# Antibody substitutions at the surface of a NifU family protein

The target is the SUF system NifU family Fe-S cluster assembly protein from the Terrabacteria group.

Target sequence: MSMDYREYILDHYRDPRNYGELENPTIHAEDSNPLCGDQLSMDLLVEGDRVKEVRFKGRGCAISQASASMLTEMIEGKTVQEVVKLGKDDVLEALGISISPARTKCAFLGLRVLHRSLVMAGLERQPAGDDEDER

Starting antibody Fv, with each chain numbered sequentially: VH: QITLKESGPTLVKPTQTLTLTCSFSGFSDSIDGVSVGWIRQPPGKALEWLALIRRYGPPAHTTSLKTRLTISKDTSKNQVVLTMTNMDPVDTATYYCARALFNGITVSINMFIWGQGTTVTVSS VL: ELVLTQPPSVSAAPGQKVTISCSGSSSKAGEFYISWYQQLPGTAPKLLIYDNNKRPSGIPDRFSGSKSGTSATLGITGLQTGDEADYYCGTFLQFEPLYVFGGGTELTVL

The predicted pose of the binder on its target:
Amino acid sequence: MSMDYREYILDHYRDPRNYGELENPTIHAEDSNPLCGDQLSMDLLVEGDRVKEVRFKGRGCAISQASASMLTEMIEGKTVQEVVKLGKDDVLEALGISISPARTKCAFLGLRVLHRSLVMAGLERQPAGDDEDER
Amino acid sequence: QITLKESGPTLVKPTQTLTLTCSFSGFSDSIDGVSVGWIRQPPGKALEWLALIRRYGPPAHTTSLKTRLTISKDTSKNQVVLTMTNMDPVDTATYYCARALFNGITVSINMFIWGQGTTVTVSS
Amino acid sequence: ELVLTQPPSVSAAPGQKVTISCSGSSSKAGEFYISWYQQLPGTAPKLLIYDNNKRPSGIPDRFSGSKSGTSATLGITGLQTGDEADYYCGTFLQFEPLYVFGGGTELTVL
Repeated sequence: MSMDYREYILDHYRDPRNYGELENPTIHAEDSNPLCGDQLSMDLLVEGDRVKEVRFKGRGCAISQASASMLTEMIEGKTVQEVVKLGKDDVLEALGISISPARTKCAFLGLRVLHRSLVMAGLERQPAGDDEDER
Repeated sequence: QITLKESGPTLVKPTQTLTLTCSFSGFSDSIDGVSVGWIRQPPGKALEWLALIRRYGPPAHTTSLKTRLTISKDTSKNQVVLTMTNMDPVDTATYYCARALFNGITVSINMFIWGQGTTVTVSS
Repeated sequence: ELVLTQPPSVSAAPGQKVTISCSGSSSKAGEFYISWYQQLPGTAPKLLIYDNNKRPSGIPDRFSGSKSGTSATLGITGLQTGDEADYYCGTFLQFEPLYVFGGGTELTVL
């Protein structure tokens, strides 16, 4: 049935989906938020045009860890073309609650690691124009 | 142009289960990327929200009916399905599906495109 | 348990202005964003206003919305006989999560 959306976020924080490492990842990427000390790494297994498996590890605030957990569910099994289109609006929709300006870097850390990993792998073009963190 | 259409039985007997579908046409995106709400309106009465299935996260149901309602996506048919168990004559209404838009800045939802509605009568 | 209360009916003459109120029953209603829907007789509802005061494409600017505290207002100027309809406010409660409609207001253009 329906779940209180705060409980939904806490569930992802306390029981993160796809947590851990892949034995033979196609891509490994990591990043941190130096202001709050959040850390996050992501392993992707890409076969053909699809993200077949994803894992993440990290530490930090509930928002950064829960959003990363949600993001792994959003991309698992999807095509690279679908995944490169994911942006900040998708993460905010998955979180489903208001995010203060102080928490925005926490909310988007996983998204930044994801896109960085795809660019590193040559599966995504580096964005033209504005800061790539602004996706 | 995007249109939604509700389909299902127009007459249901008390205690039976109602299943309604919401189909999309003129829409290029998969149903996976769409949020959909179900709303009903008894004859001459106000709108009553029933359920919402979002792009992400768990579905939501109106508190008074949550044990009777199930909302799901059938991606193979590009449809959203509402199931309501144990129908009663008081459930006689026009049932609408609507495409819902989420605004991540305001954390708001609005029902911006509605189907034409389907009238369901619950009678012996 | 948020309830949105609307007057059951309002009326005004063609060419005049009318307002329709939507009052929240909870102190937290001041934090919510209100949508307004128009339902012409025998038709499905249509979105008129979202996020308190924004109009979707195709809605003329004689329809306006505002919100102050726990109360929202739909304004309609230059009333036309085609504006006779039921009007509903609605809002999303992010934490529950739930969507709530007001009870509706019947507008008569005399």

All structures and effects described here are predicted by computation, and none has been checked by experiment.

## Heavy-chain CDR2 and the target's helices

Step 1 combines heavy-chain Tyr56Asn and His61Ser. Tyr56 lies against target Met74, Asp90, Glu93 and Ala94 and hydrogen-bonds to Asp90, while His61 only grazes target Ser2. Does the pair weaken or strengthen binding?

It greatly weakens predicted binding, and the starting design remains the current lead. The variant cannot be placed reliably on the target. Asparagine may be too small and polar to replace the ring's packing, though the two substitutions cannot be judged separately.

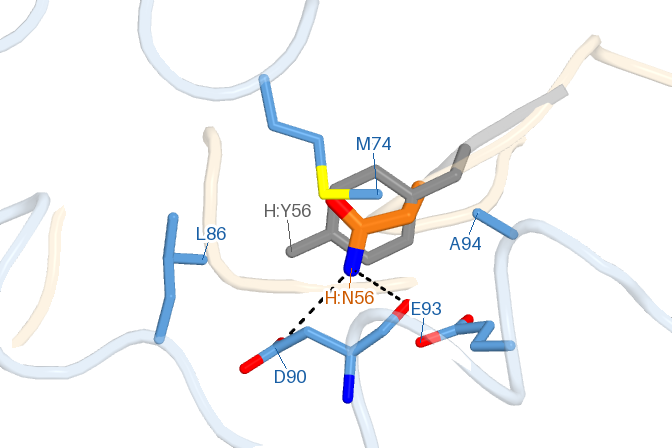
Heavy-chain Tyr56Asn, with the old side chain gray, the new one orange, and target Met74, Leu86, Asp90, Glu93 and Ala94 blue. Only one of the repeated predictions is pictured each time, with dashes for its possible hydrogen bonds; a bond that most other predictions lack is treated as absent in the text.

Step 2 is heavy-chain Arg54Val, at a residue that rests against Tyr5 in a target helix. How would you characterise its effect?

Very unfavourable: predicted binding suffers badly, and the substitution is dropped. No dependable binding geometry emerges. Valine probably lacks the reach to cover the tyrosine ring.

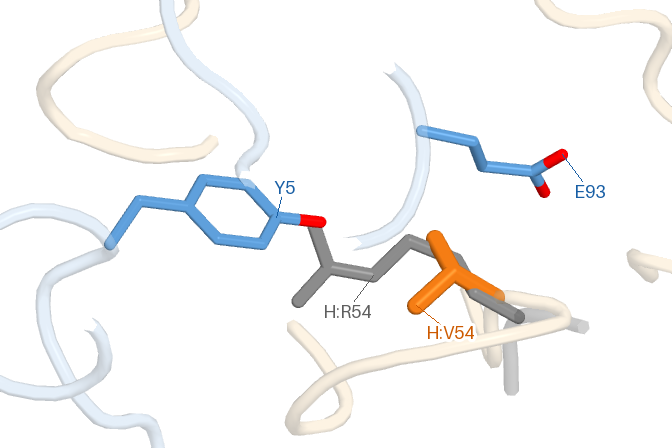
Heavy-chain Arg54Val beside target Tyr5 and Glu93.

Step 3 replaces the same partner of target Tyr5 with an aromatic residue. Is binding lower or higher after heavy-chain Arg54Phe?

It is predicted to be far lower, so arginine stays. The placement is again uncertain. Bulk alone seems insufficient, which suggests that arginine's flexible length or its charge matters, perhaps through a cation–π interaction.

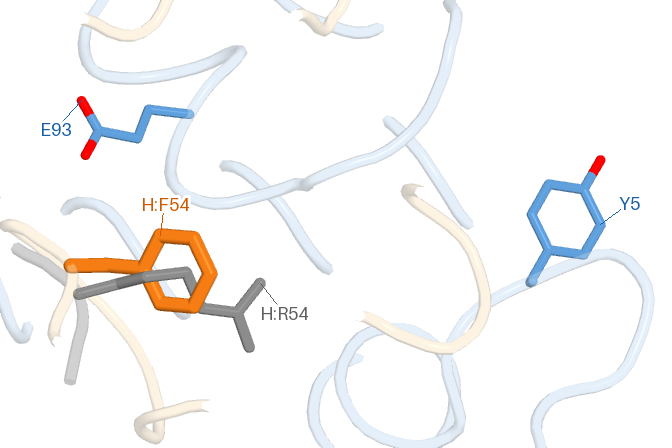
Heavy-chain Arg54Phe beside target Tyr5 and Glu93.

## Around target residues 90 to 98

Step 4 is heavy-chain Val107Asp in CDR3, where valine meets the target loop residues Ile97 and Ser98. True or false: this variant binds less tightly than the current lead.

True, it is predicted to bind much less tightly and is set aside. Its contacts cannot be assigned with confidence, but burying a carboxylate against an isoleucine would probably be costly.

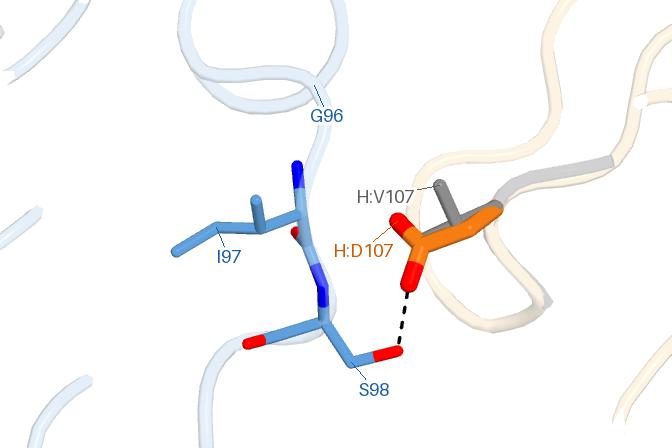
Heavy-chain Val107Asp with target Gly96, Ile97 and Ser98.

In step 5, heavy-chain Ser35Lys changes a CDR1 residue that just brushes target Glu93. Does it weaken or strengthen binding?

It sharply weakens modelled binding, and serine is retained. No convincing complex is predicted. Although lysine could in principle pair with the glutamate, there may be too little room for its long side chain.

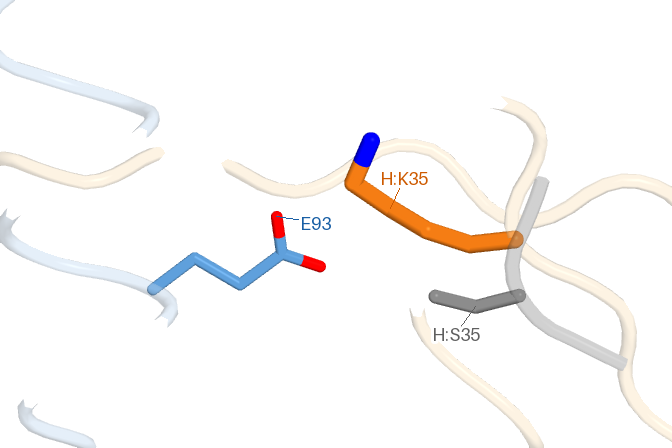
Heavy-chain Ser35Lys near target Glu93.

Step 6 joins heavy-chain Val107Asp to light-chain Phe95Gly. The valine touches target Ile97 and Ser98. The phenylalanine, in light-chain CDR3, touches target Arg6 and Ile97 and shares a backbone hydrogen bond with target Tyr5. What is the effect on binding?

Strongly unfavourable in the prediction, so neither substitution is kept. The variant has no well-defined position on the target. Glycine removes a hydrophobic side chain and may loosen the loop, but Val107Asp is already very damaging alone, so glycine's share is unknown.

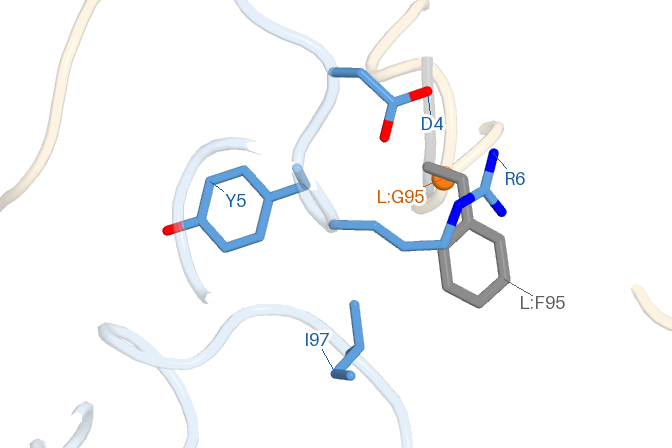
Light-chain Phe95Gly, laid onto the earlier design's pose, with target Asp4, Tyr5, Arg6 and Ile97.

Step 7 concerns heavy-chain Arg55 in CDR2, which forms salt bridges with target Asp90 and Glu93 and also leans on Glu93. Is binding lower or higher after Arg55Asn?

Lower, according to the prediction, and the current lead stands. The new contacts are uncertain, but a short, neutral asparagine cannot form salt bridges, which plausibly explains the loss.

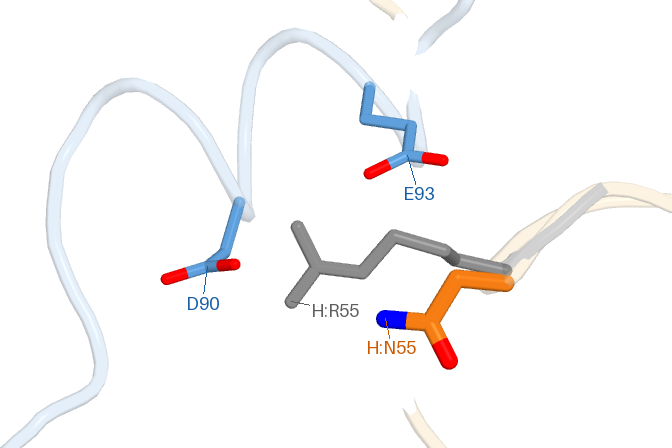
Heavy-chain Arg55Asn with target Asp90 and Glu93.

## Light-chain CDR3 and the heavy-chain loops

Step 8 is light-chain Phe95Ile, replacing the ring that contacts target Arg6 and Ile97. True or false: the variant binds less tightly than the current lead.

False; it is predicted to bind more tightly and becomes the current lead. Isoleucine keeps both contacts and the backbone hydrogen bond to target Tyr5, and adds packing against target Asp4. Its compact, branched shape may fit this spot better than a flat ring.

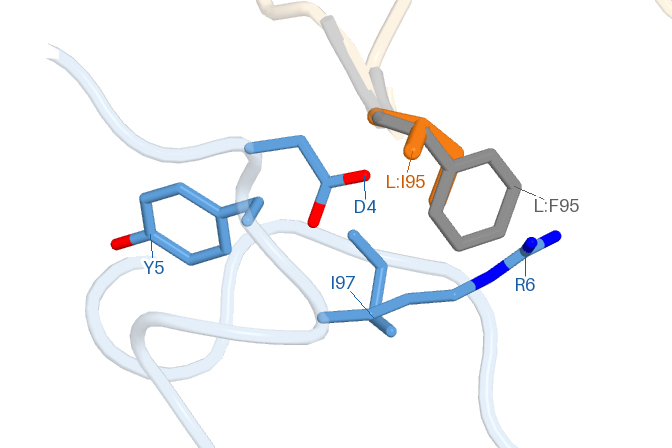
Light-chain Phe95Ile among target Asp4, Tyr5, Arg6 and Ile97.

Step 9 pairs heavy-chain Val107Thr with light-chain Ile95Leu. The valine sits against target Ile97 and Ser98, and the isoleucine engages target Asp4, Tyr5, Arg6 and Ile97. Does the pair weaken or strengthen binding?

It weakens computed binding severely and is discarded. No trustworthy arrangement of the complex is found. Threonine puts a hydroxyl into a hydrophobic contact and leucine moves a branch point, so either or both could be responsible, even with size preserved.

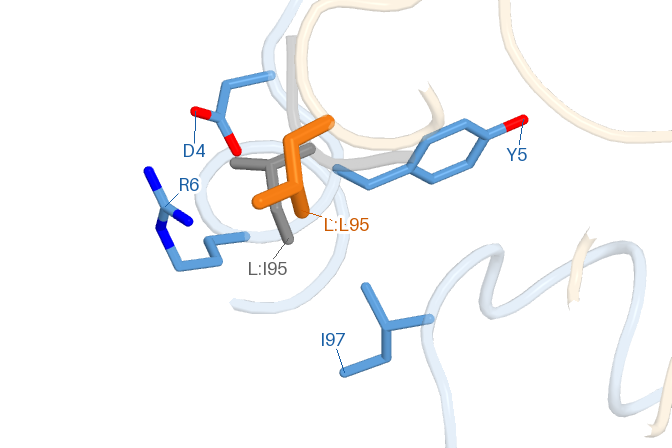
Light-chain Ile95Leu among target Asp4, Tyr5, Arg6 and Ile97.

Step 10 makes heavy-chain Arg55Lys and Tyr56Phe. Arg55 bridges target Asp90 and Glu93, while Tyr56 contacts both, along with target Met74 and Ala94, and hydrogen-bonds to Asp90. How would you characterise the effect?

Unfavourable: predicted binding suffers, and both original residues stay. Lysine forms a salt bridge only with Asp90. Phenylalanine still meets Met74, Asp90 and Ala94 but loses the hydrogen bond and the Glu93 contact. A reduced hold on Glu93 is a possible cause, with neither substitution singled out.

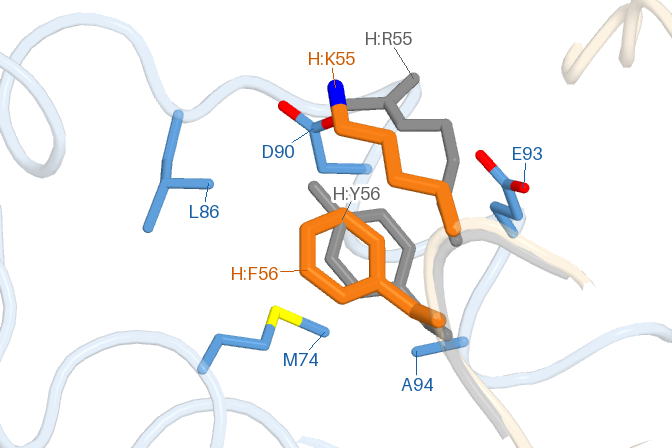
Heavy-chain Arg55Lys and Tyr56Phe with target Met74, Leu86, Asp90, Glu93 and Ala94.

Step 11 alters a residue in each CDR3, neither in steady contact with the target. Is binding lower or higher after heavy-chain Ile109Val and light-chain Phe92Tyr?

Predicted binding is higher, and both substitutions enter the current lead. The new residues make no steady target contact either, and heavy-chain Phe102 loses a contact with target Leu92. The contacts do not explain the gain, which can only be credited to the pair.

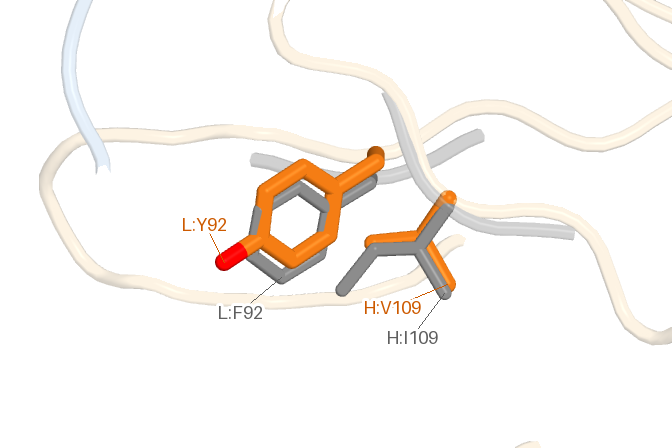
Heavy-chain Ile109Val and light-chain Phe92Tyr, with no target residue close enough to draw.

Step 12 is light-chain Glu96Asp, shortening a CDR3 residue that only skims target Met3 and Asp4. True or false: the variant binds less tightly than the current lead.

True, and by a wide predicted margin, so glutamate stays. Aspartate has no steady target contact, and the antibody shifts on the target. Light-chain Ile95 loses its backbone hydrogen bond to target Tyr5 and its packing with target Arg6 and Ile97. Glutamate may therefore help hold its neighbour in position.

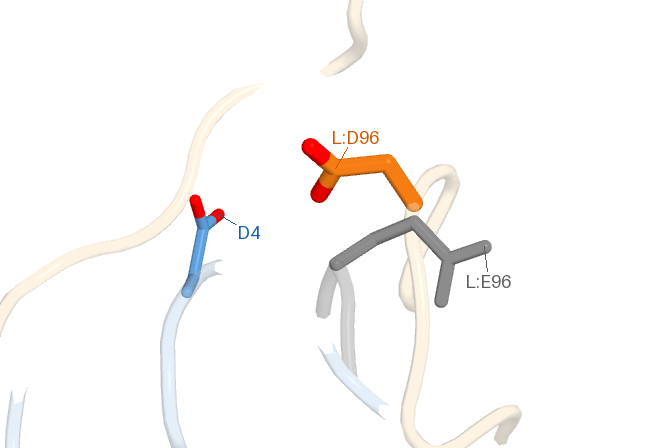
Light-chain Glu96Asp near target Asp4.

## Heavy-chain CDR3 and CDR2

In step 13, heavy-chain Phe102Trp enlarges a CDR3 ring that lies against target Glu93. Does it weaken or strengthen binding?

It is expected to weaken binding greatly and is not carried forward. The modelled placement is unreliable, but the indole may simply be too large for the space.

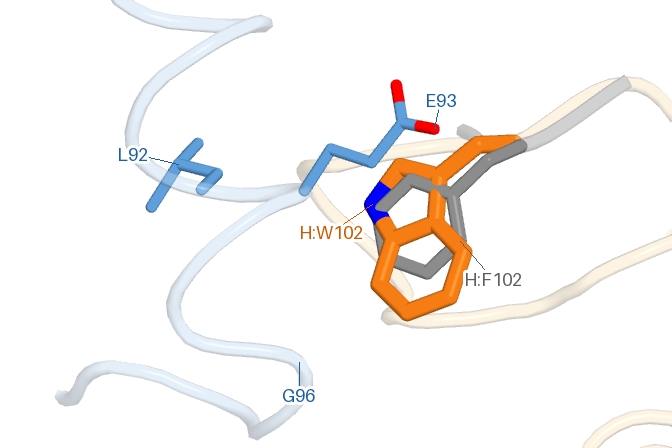
Heavy-chain Phe102Trp with target Leu92, Glu93 and Gly96.

Step 14 is heavy-chain Phe112Asp, at a CDR3 position with no lasting target contact. What is its effect on binding?

Favourable: predicted binding improves, making this the current lead. Aspartate has no lasting contact either, so the interface offers no direct explanation. An effect on loop shape is one possibility.

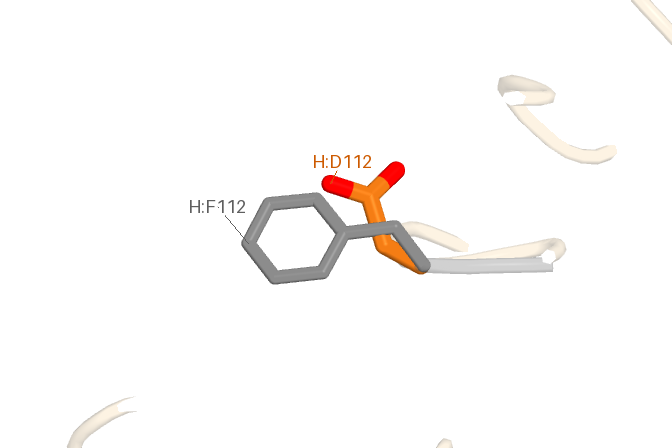
Heavy-chain Phe112Asp, with no target residue near enough to show.

Step 15 concerns heavy-chain Tyr56, which covers target Met74, Asp90, Glu93 and Ala94 and hydrogen-bonds to Asp90. Is binding lower or higher after Tyr56Leu?

Neither; predicted binding is essentially the same, and the current lead keeps tyrosine. Leucine touches the same residues without the hydrogen bond. Hydrophobic coverage of this patch thus seems to matter more than the hydroxyl or the aromatic ring.

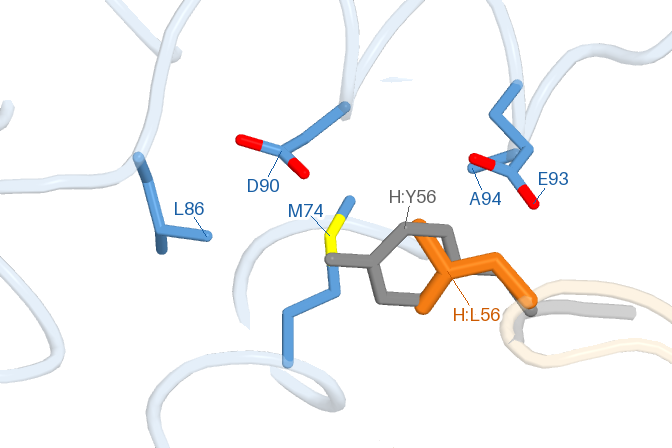
Heavy-chain Tyr56Leu with target Met74, Leu86, Asp90, Glu93 and Ala94.

Step 16 is heavy-chain Phe102Ile. In the current lead, this phenylalanine contacts target Glu93 and Gly96. True or false: the variant binds less tightly.

False; it is computed to bind more tightly, and the substitution is kept. Isoleucine retains the Glu93 contact and gives up Gly96. Together with the tryptophan result, this suggests a confined site that suits a smaller hydrophobic side chain.

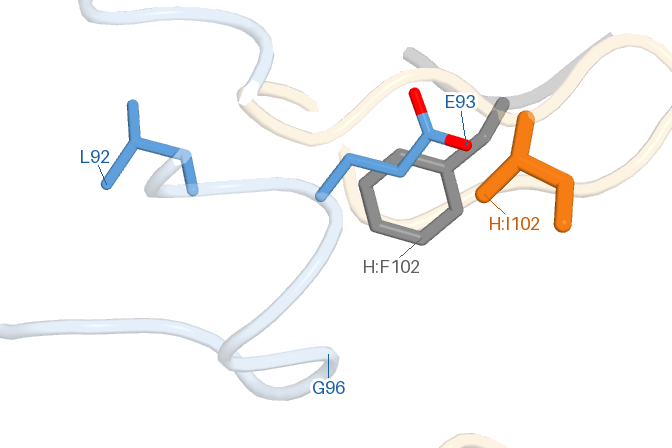
Heavy-chain Phe102Ile with target Leu92, Glu93 and Gly96.

## The whole interface

The best design of the series carries heavy-chain Phe102Ile, Ile109Val and Phe112Asp with light-chain Phe92Tyr and Phe95Ile. Its predicted binding is far better than that of the starting design, and its interface is modelled with confidence.

Final sequence: VH: QITLKESGPTLVKPTQTLTLTCSFSGFSDSIDGVSVGWIRQPPGKALEWLALIRRYGPPAHTTSLKTRLTISKDTSKNQVVLTMTNMDPVDTATYYCARALINGITVSVNMDIWGQGTTVTVSS VL: ELVLTQPPSVSAAPGQKVTISCSGSSSKAGEFYISWYQQLPGTAPKLLIYDNNKRPSGIPDRFSGSKSGTSATLGITGLQTGDEADYYCGTYLQIEPLYVFGGGTELTVL

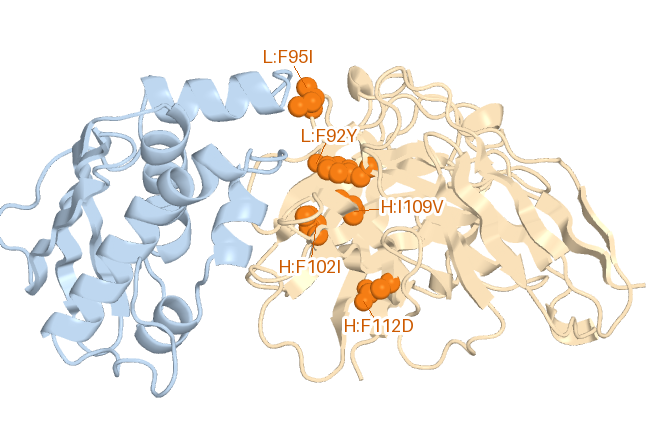
The final complex, with the target pale blue, the antibody pale orange, and side chains that differ from the start as orange spheres.

Against the target's helices, the predictions favour arginines at heavy-chain positions 54 and 55, the first lying on target Tyr5 and the second bridging target Asp90 and Glu93. Heavy-chain position 56 suits tyrosine or leucine, which span the patch around target Met74 and Ala94. Heavy-chain Pro58 and light-chain Pro97 also meet target Tyr5, and light-chain Gln94 hydrogen-bonds to target Ser98, though no step varies them.

The predictions also favour compact, branched hydrophobic residues: isoleucine at heavy-chain 102 against target Glu93, and valine at heavy-chain 107 and isoleucine at light-chain 95 around target Ile97. Away from direct contact, they prefer heavy-chain Asp112 and the pairing of heavy-chain Val109 with light-chain Tyr92.

The changes they argue against are replacing either arginine, placing an acid at heavy-chain 107, introducing lysine at heavy-chain 35 or tryptophan at heavy-chain 102, and shortening light-chain Glu96, however slight its own contact with the target appears.